Reading a nanobody interface on a PTS EIIB type-3 domain

The surface covered by this nanobody belonged to a PTS EIIB type-3 domain-containing protein. It was built from helices and neighbouring loops, with several methionines set among small and polar residues. Every structure and outcome described here was computed, and none was measured.

Target sequence: MKKIYLFCSAGMSTSMLAQEMQNVADAHGLPLEVKAYSHSKIGDIVEQLHPDCILLGPQVKYLYEETNRRFKETAPVAVIDASDYGMMNGEKVLKTAIKLIKSFKK

Starting nanobody: EVQLQASGGGLVQPGGSLRLSCAASGISVSRLFMSWYRQAPGKQREVVATIDSDGTPSYQDSVEGRFTISRDMAKNTVYLQMNSLKPEDTAVYFCNAFDDDGRGGEYWGQGTQVTVSS

Predicted starting complex, target first:
């Protein structure tokens, strides 16, 4: 089970996108867990749950450099494209996350 | 304080048109990624159209060609022009915005009812 976690300041929109991604994963039988968390909990969640991919919402893109510096050794970090986020394009965001996981060097 | 005020809903016959307005205060629409969502009874809220801070629009497949999102910088307002309305467009419509500069914050307007019925 691979863990793809989204972190943002917006609860409803991020939860909706995470659910869309989960629906796509389930429809294709992919063993993926997609969940959304508050950006304030990045450190705690990553250290406790060890996600395989860390996605930042566009509203918190200013956190990218710090988050990447801190966690790039354990998981890929990326900012979700604002258009994909705004359009709830769960399929495209999920494909991007899967590509990042596959390309990640341990 | 950032506020969004949605308006312009109503009752219209199939094939008719409506224009929804979302007036922003407390922040310029030039800084916002703005969206229209809709929620039909018993369904999940879904995105209909977006306009980014550069003014570039995007649309859900089911409304592309019928709906147009636009903005008026002088009035600090985003519009959704809905043409060729169908009964399946019946929903409460909500405007949404987030600050595209990444300072956080997401804002929702109150819903406005659109009913398409013969």

Numbering runs sequentially along each chain and follows no antibody scheme. At the start, the binder's CDR1 and CDR2 lay over the target's helical stretch from A82 to M87. Its framework covered the target's M12, M16, M87 and M88, while CDR3 reached A10, S13, P58, Q59, K61 and Y85. Each trial mutated the running best, initially the starting nanobody, and was compared with it.

1. The first mutation was D to G at position 100 in CDR3, where the aspartate made a backbone-mediated hydrogen bond with the target's K61. The variant was a poorer predicted binder and was dropped. It could not be placed reliably on the target. Glycine removes a charge and frees the backbone, either of which may have unsettled the loop.

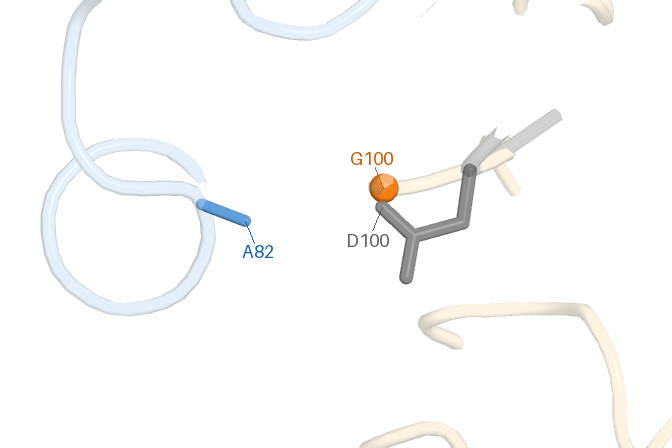
D to G at position 100 with the target's A82; close-ups show the old side chain in gray, the new one in orange and target residues in blue. In every panel, a dashed line is a polar contact in that particular model; the text counts only contacts that most of the models share.

2. Next came D to Y at position 99, a CDR3 residue without lasting target contact. This gave a better predicted binder, which became the running best. The tyrosine only grazed the target's P58 and Q59, so direct contact explained little. The ring may have helped to shape the loop.

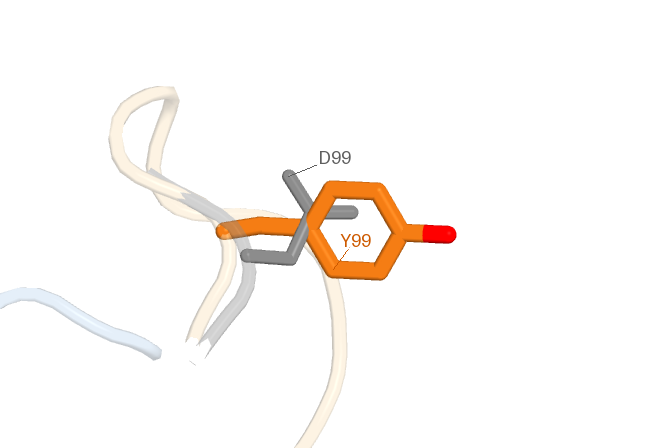
D to Y at position 99, with no target residue near enough to draw.

3. CDR3 received Y to D at position 99, D to R at 101 and G to V at 105. The old residues lightly touched the target's P58 and Q59, its K61, and its S9 and Q59, respectively. The result was a much poorer predicted binder, with no dependable pose, and was discarded. Losing the tyrosine probably contributed, though the other mutations may have too.

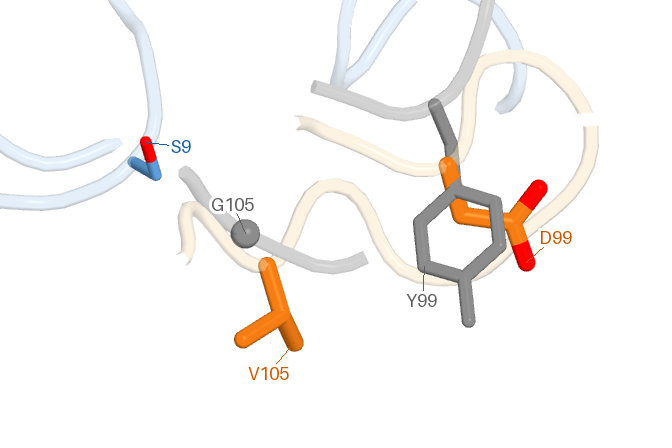
G to V at position 105 and Y to D at 99, with the target's S9.

4. F to L at position 33 in CDR1 accompanied G to S at 102 in CDR3. The phenylalanine lay against the target's A82, S83 and G86, and the glycine skimmed P58, Q59, K61 and Y62. A poorer predicted binder resulted and was set aside. Its placement was uncertain. Leucine may have covered the helix less well than a flat ring, but its effect was not isolated.

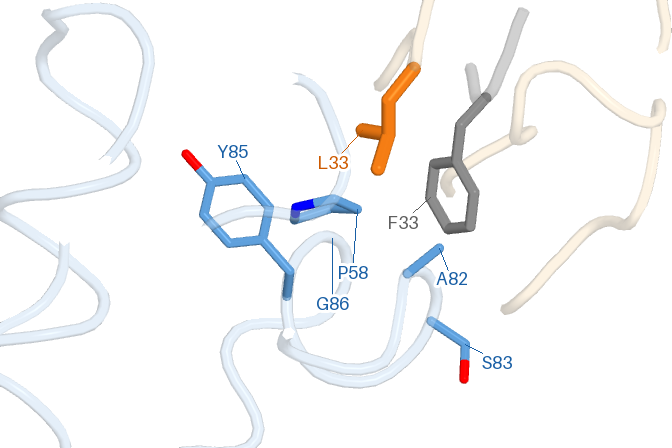
F to L at position 33, with the target's A82, S83 and G86.

5. This trial paired F to Y at position 98 with E to T at 106, both in CDR3. F98 rested on the target's P58, Q59, A82 and Y85, while E106 lay against A10 and hydrogen-bonded to S13. The variant, a much poorer predicted binder, was not kept. No trustworthy pose emerged. The added hydroxyl may have crowded a snug site, or threonine may have been too short to reach the target's S13.

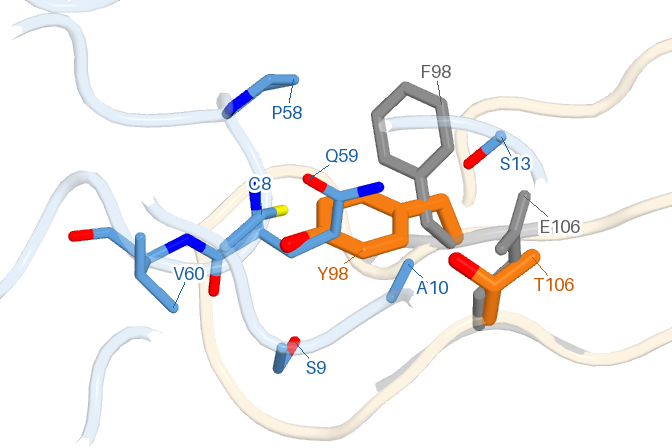
F to Y at position 98 and E to T at 106, laid onto the earlier pose, with the target's A10, S13, P58 and Q59.

6. In CDR2, the mutation was S to R at position 58, where serine touched the target's M87. The variant was a better predicted binder and was carried forward. Arginine kept that contact and also reached the target's S83. Its long side chain probably helped by covering more of the helix, as no salt bridge appeared.

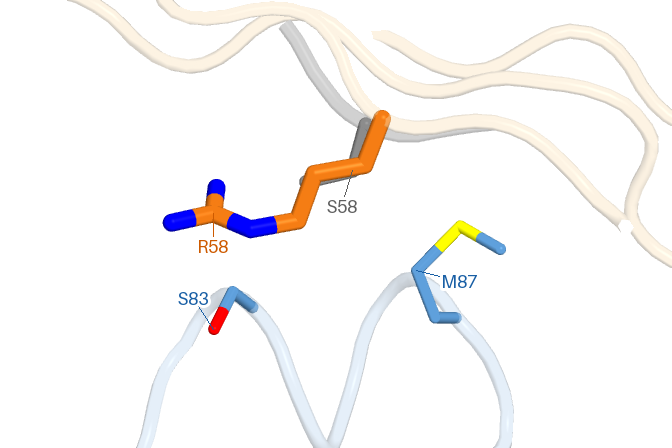
S to R at position 58, with the target's S83 and M87.

7. F to R at position 98 was combined with G to F at 105. F98 still sat against the target's P58, Q59, A82 and Y85, and G105 brushed S9 and Q59. This made a much poorer predicted binder, so the running best stood. The complex could not be modelled with confidence. A charge in a largely nonpolar site was a plausible cause, as was bulk in place of glycine.

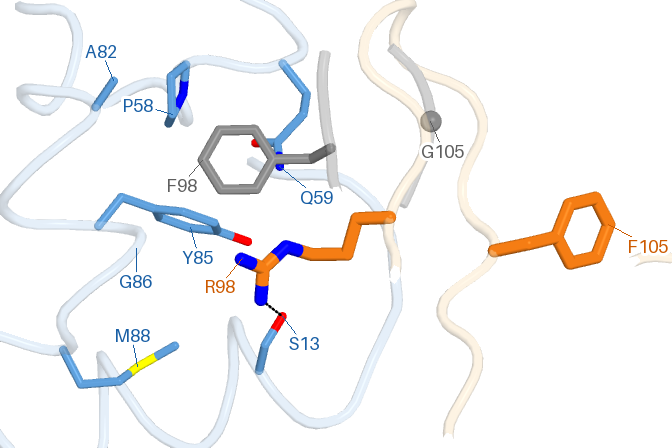
F to R at position 98 and G to F at 105, with the target's P58, Q59, A82 and Y85.

8. The mutations were T to S at position 56, R to S at 58 and Y to D at 99. T56 had no steady partner, R58 lay along the target's S83 and M87, and Y99 grazed the target's P58 and Q59. The variant was rejected as a much poorer predicted binder. The binder's S58 touched M87 and hydrogen-bonded to S83, but its G104 lost a backbone hydrogen bond with the target's Q59. Undoing both earlier gains probably outweighed the new bond.

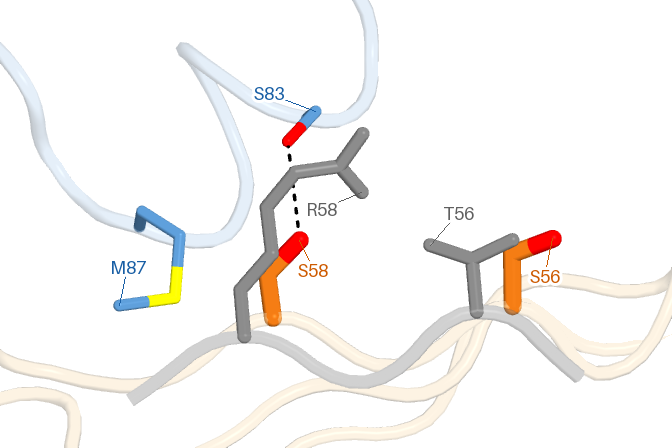
R to S at position 58 and T to S at 56, with the target's S83 and M87.

9. T to F at position 50 in CDR2 came with G to F at 102. The threonine contacted the target's G86 and M87, and the glycine skimmed the target's P58, Q59, K61 and Y62. Together they gave a better predicted binder and a new running best. F50 covered the target's S83, G86 and M87, taking over the first two from the binder's F33, and F102 met the target's Y62. The binder's S35 gained a hydrogen bond to the backbone of G86, its F98 reached G86, and its D100 settled against K61. Since glycine leaves the helix face open, a larger nonpolar partner plausibly filled the space, though neither mutation was isolated.

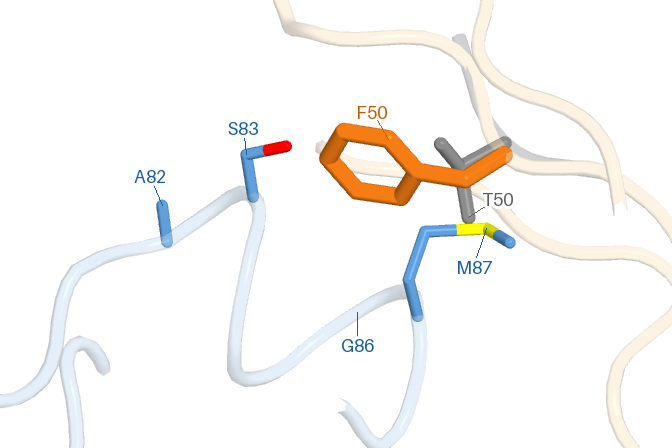
T to F at position 50, with the target's S83, G86 and M87.

10. F to T at position 50 was paired with R to S at 58. F50 spanned the target's S83, G86 and M87, and R58 leaned on M87. The outcome was a much poorer predicted binder, which was dropped. It had no convincing pose, suggesting that the binder's F102 could not compensate for smaller side chains over the helix.

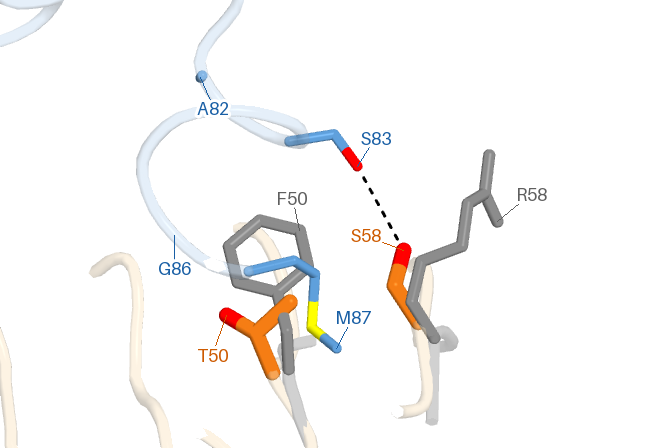
F to T at position 50 and R to S at 58, with the target's S83, G86 and M87.

11. D to G at position 100 was tried on the current running best, whose aspartate lay against the target's P58 and K61 and formed a salt bridge with the lysine. The variant was a poorer predicted binder and was not retained. Glycine made only faint contact with those residues, although the binder's R45 gained contact with the target's M12. The lost charge pair was the likely cost.

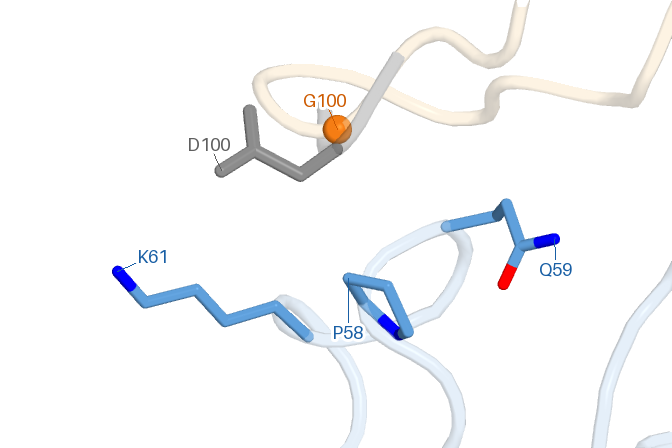
D to G at position 100, with the target's P58, Q59 and K61.

12. D to N at position 100 accompanied E to M at 106, replacing the residues that salt-bridged the target's K61 and hydrogen-bonded to its S13. A much poorer predicted binder resulted, leaving the running best in place. N100 held no steady contact, and M106 rested against the target's S13 and Y85 without the hydrogen bond. Similar size apparently could not replace the carboxylates, though the two losses were not separated.

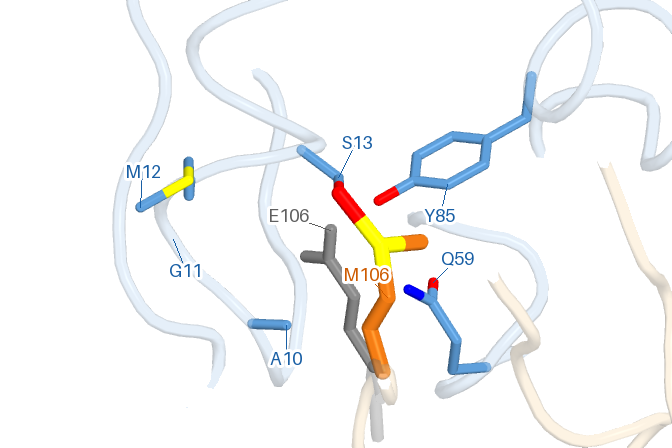
E to M at position 106, with the target's A10, S13, Q59 and Y85.

13. F to L at position 33 was combined with D to F at 100. F33 now touched the target's A82, while D100 lay against P58 and paired with K61. The variant was a much poorer predicted binder and was discarded. Its position on the target was unresolved. Phenylalanine cannot form the salt bridge, but the leucine may also have contributed.

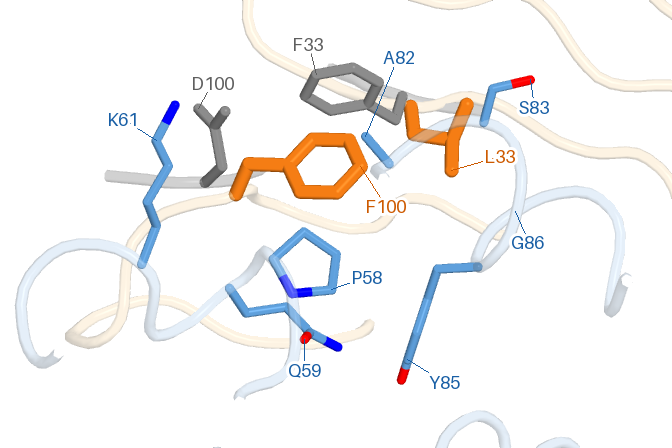
D to F at position 100 and F to L at 33, laid onto the earlier pose, with the target's P58, K61 and A82.

14. Next were F to G at position 50 and F to L at 102, whose rings covered the target's S83, G86 and M87, and its Y62, respectively. This poorer predicted binder was set aside. G50 only brushed the target's M87, and L102 the target's Q59. The binder's F33 shifted from A82 onto S83, G86 and M87, perhaps partly filling the vacancy, while its S35 lost the bond to G86.

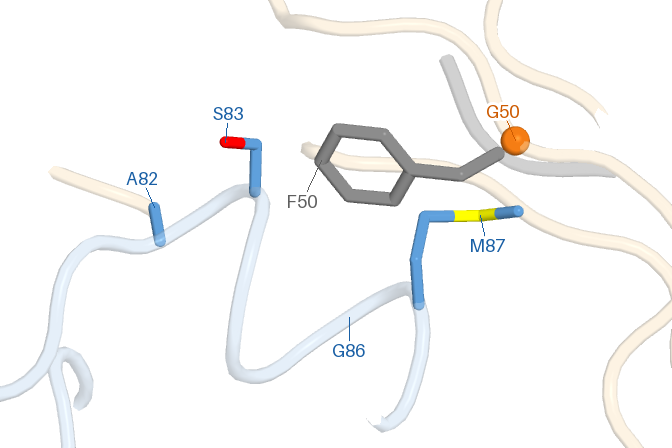
F to G at position 50, with the target's A82, S83, G86 and M87.

15. F to S at position 50 was made alone, replacing the ring over the target's S83, G86 and M87. The variant was a much poorer predicted binder and was dropped. Serine retained only M87, and the binder's F33 moved onto S83 and G86. The binder's S35 hydrogen bond and D100 salt bridge both disappeared, suggesting that nonpolar bulk here helped seat the wider interface. The contacts did not explain why this fared worse than the glycine variant.

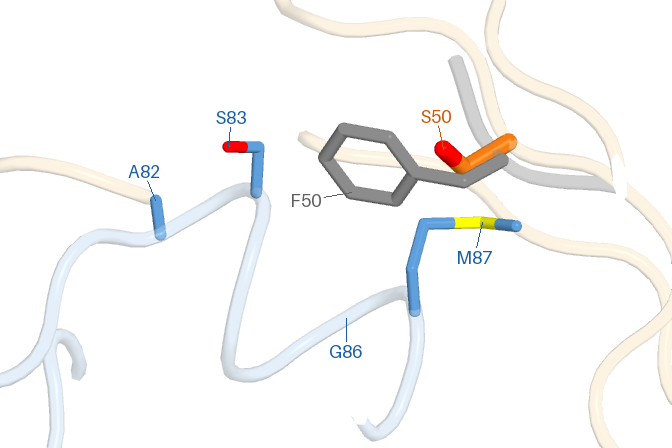
F to S at position 50, with the target's S83, G86 and M87.

16. F to L at position 50 came with D to Y at 101. F50 covered the target's S83, G86 and M87, and D101 grazed its Q59 and Y62. The pair yielded a better predicted binder, and both were kept. Leucine preserved the helix contacts, whereas Y101 found no steady partner. The binder's D52 gained a hydrogen bond to S83, while its S35 lost the bond to G86 and its Y37 left M88. An aromatic ring thus seemed unnecessary at position 50, although either mutation could have supplied the gain.

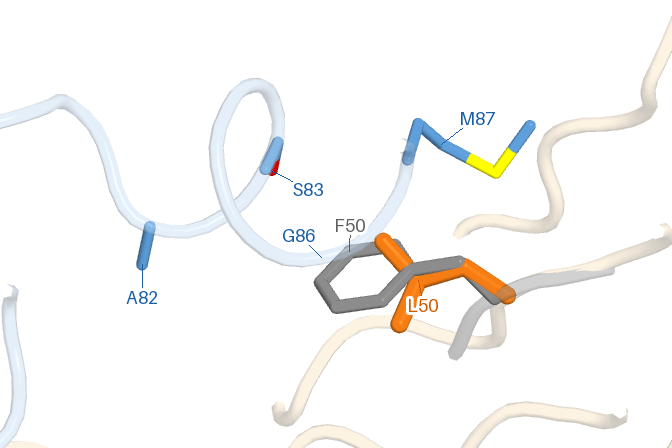
F to L at position 50, with the target's S83, G86 and M87.

17. The mutations were S to A at position 53 and Y to M at 59 in CDR2, with F to G at 102. The binder's S53 had no stable contact, its Y59 brushed the target's M87, and its F102 now only skimmed Y62. This better predicted binder became the running best. The new residues touched as little as the old, though the binder's Y37 regained the target's M88. The contacts offered little explanation, but the ring at 102 appeared dispensable.

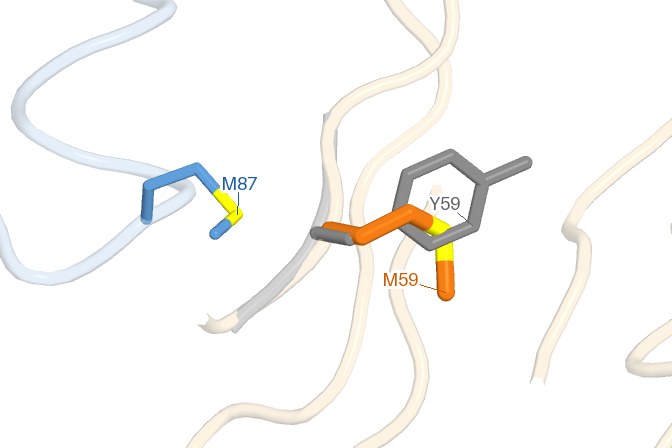
Y to M at position 59, with the target's M87.

18. Y to W at position 99 was paired with G to Y at 105. Y99 lightly touched the target's P58 and Q59, and G105 its Q59. The variant was a poorer predicted binder and was not adopted. Those faint contacts persisted. The binder's G104 gained a backbone hydrogen bond with the target's Q59, but its E106 lost one to Y85. The added bulk may have shifted the loop without covering more of the target.

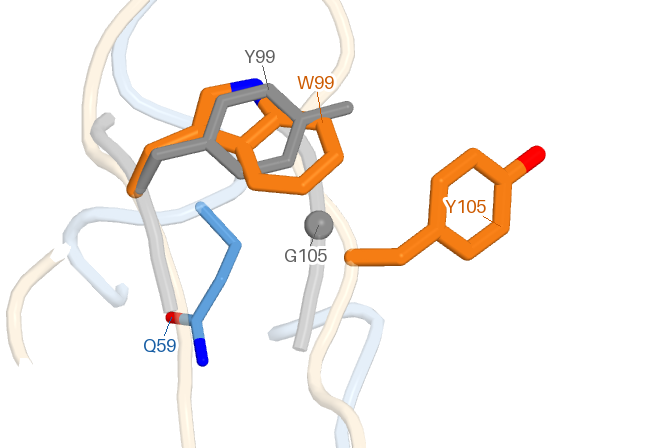
Y to W at position 99 and G to Y at 105, with the target's Q59.

The best design came from trial 17. It was a much better predicted binder than the starting nanobody, with a confidently modelled interface, and it carried L50, A53, R58, M59, Y99 and Y101.

Final nanobody: EVQLQASGGGLVQPGGSLRLSCAASGISVSRLFMSWYRQAPGKQREVVALIDADGTPRMQDSVEGRFTISRDMAKNTVYLQMNSLKPEDTAVYFCNAFYDYGRGGEYWGQGTQVTVSS

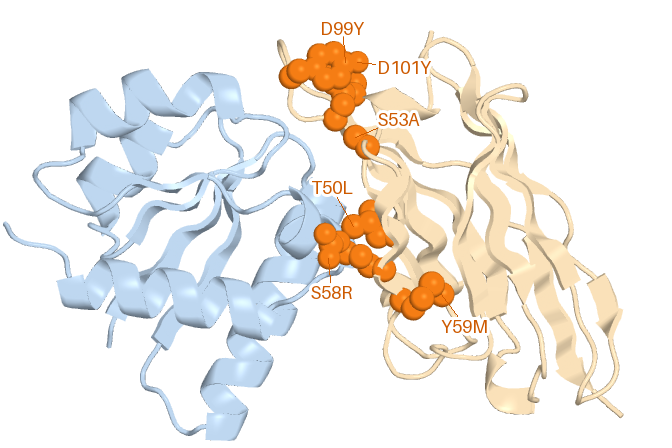
The final complex, with the target in pale blue, the binder in pale orange and side chains that differ from the start as orange spheres.

Against this target, the predictions favored broad cover of the helix face at S83, G86 and M87. The binder supplied it with a sizeable nonpolar residue at position 50, leucine or phenylalanine, and a long arginine at 58, while its D52 hydrogen-bonded to S83. The binder's F33 met A82, and its framework residues Y37, V47 and W108, never varied, covered the target's methionines.

In CDR3, the predictions favored an acid at position 100 to pair with the target's K61, and tyrosine over aspartate at 99 despite its scant contact. They also favored keeping F98 against the target's P58, Q59, A82, Y85 and G86, and E106 hydrogen-bonded to the target's S13, Q59 and Y85. Support for F33, F98, G105 and E106 came only from combined mutations, so it was less secure. On this computed evidence, the things to avoid were small residues at binder positions 50 and 58, loss of the acids at 100 and 106, a polar or charged replacement at 98, and added bulk at 105.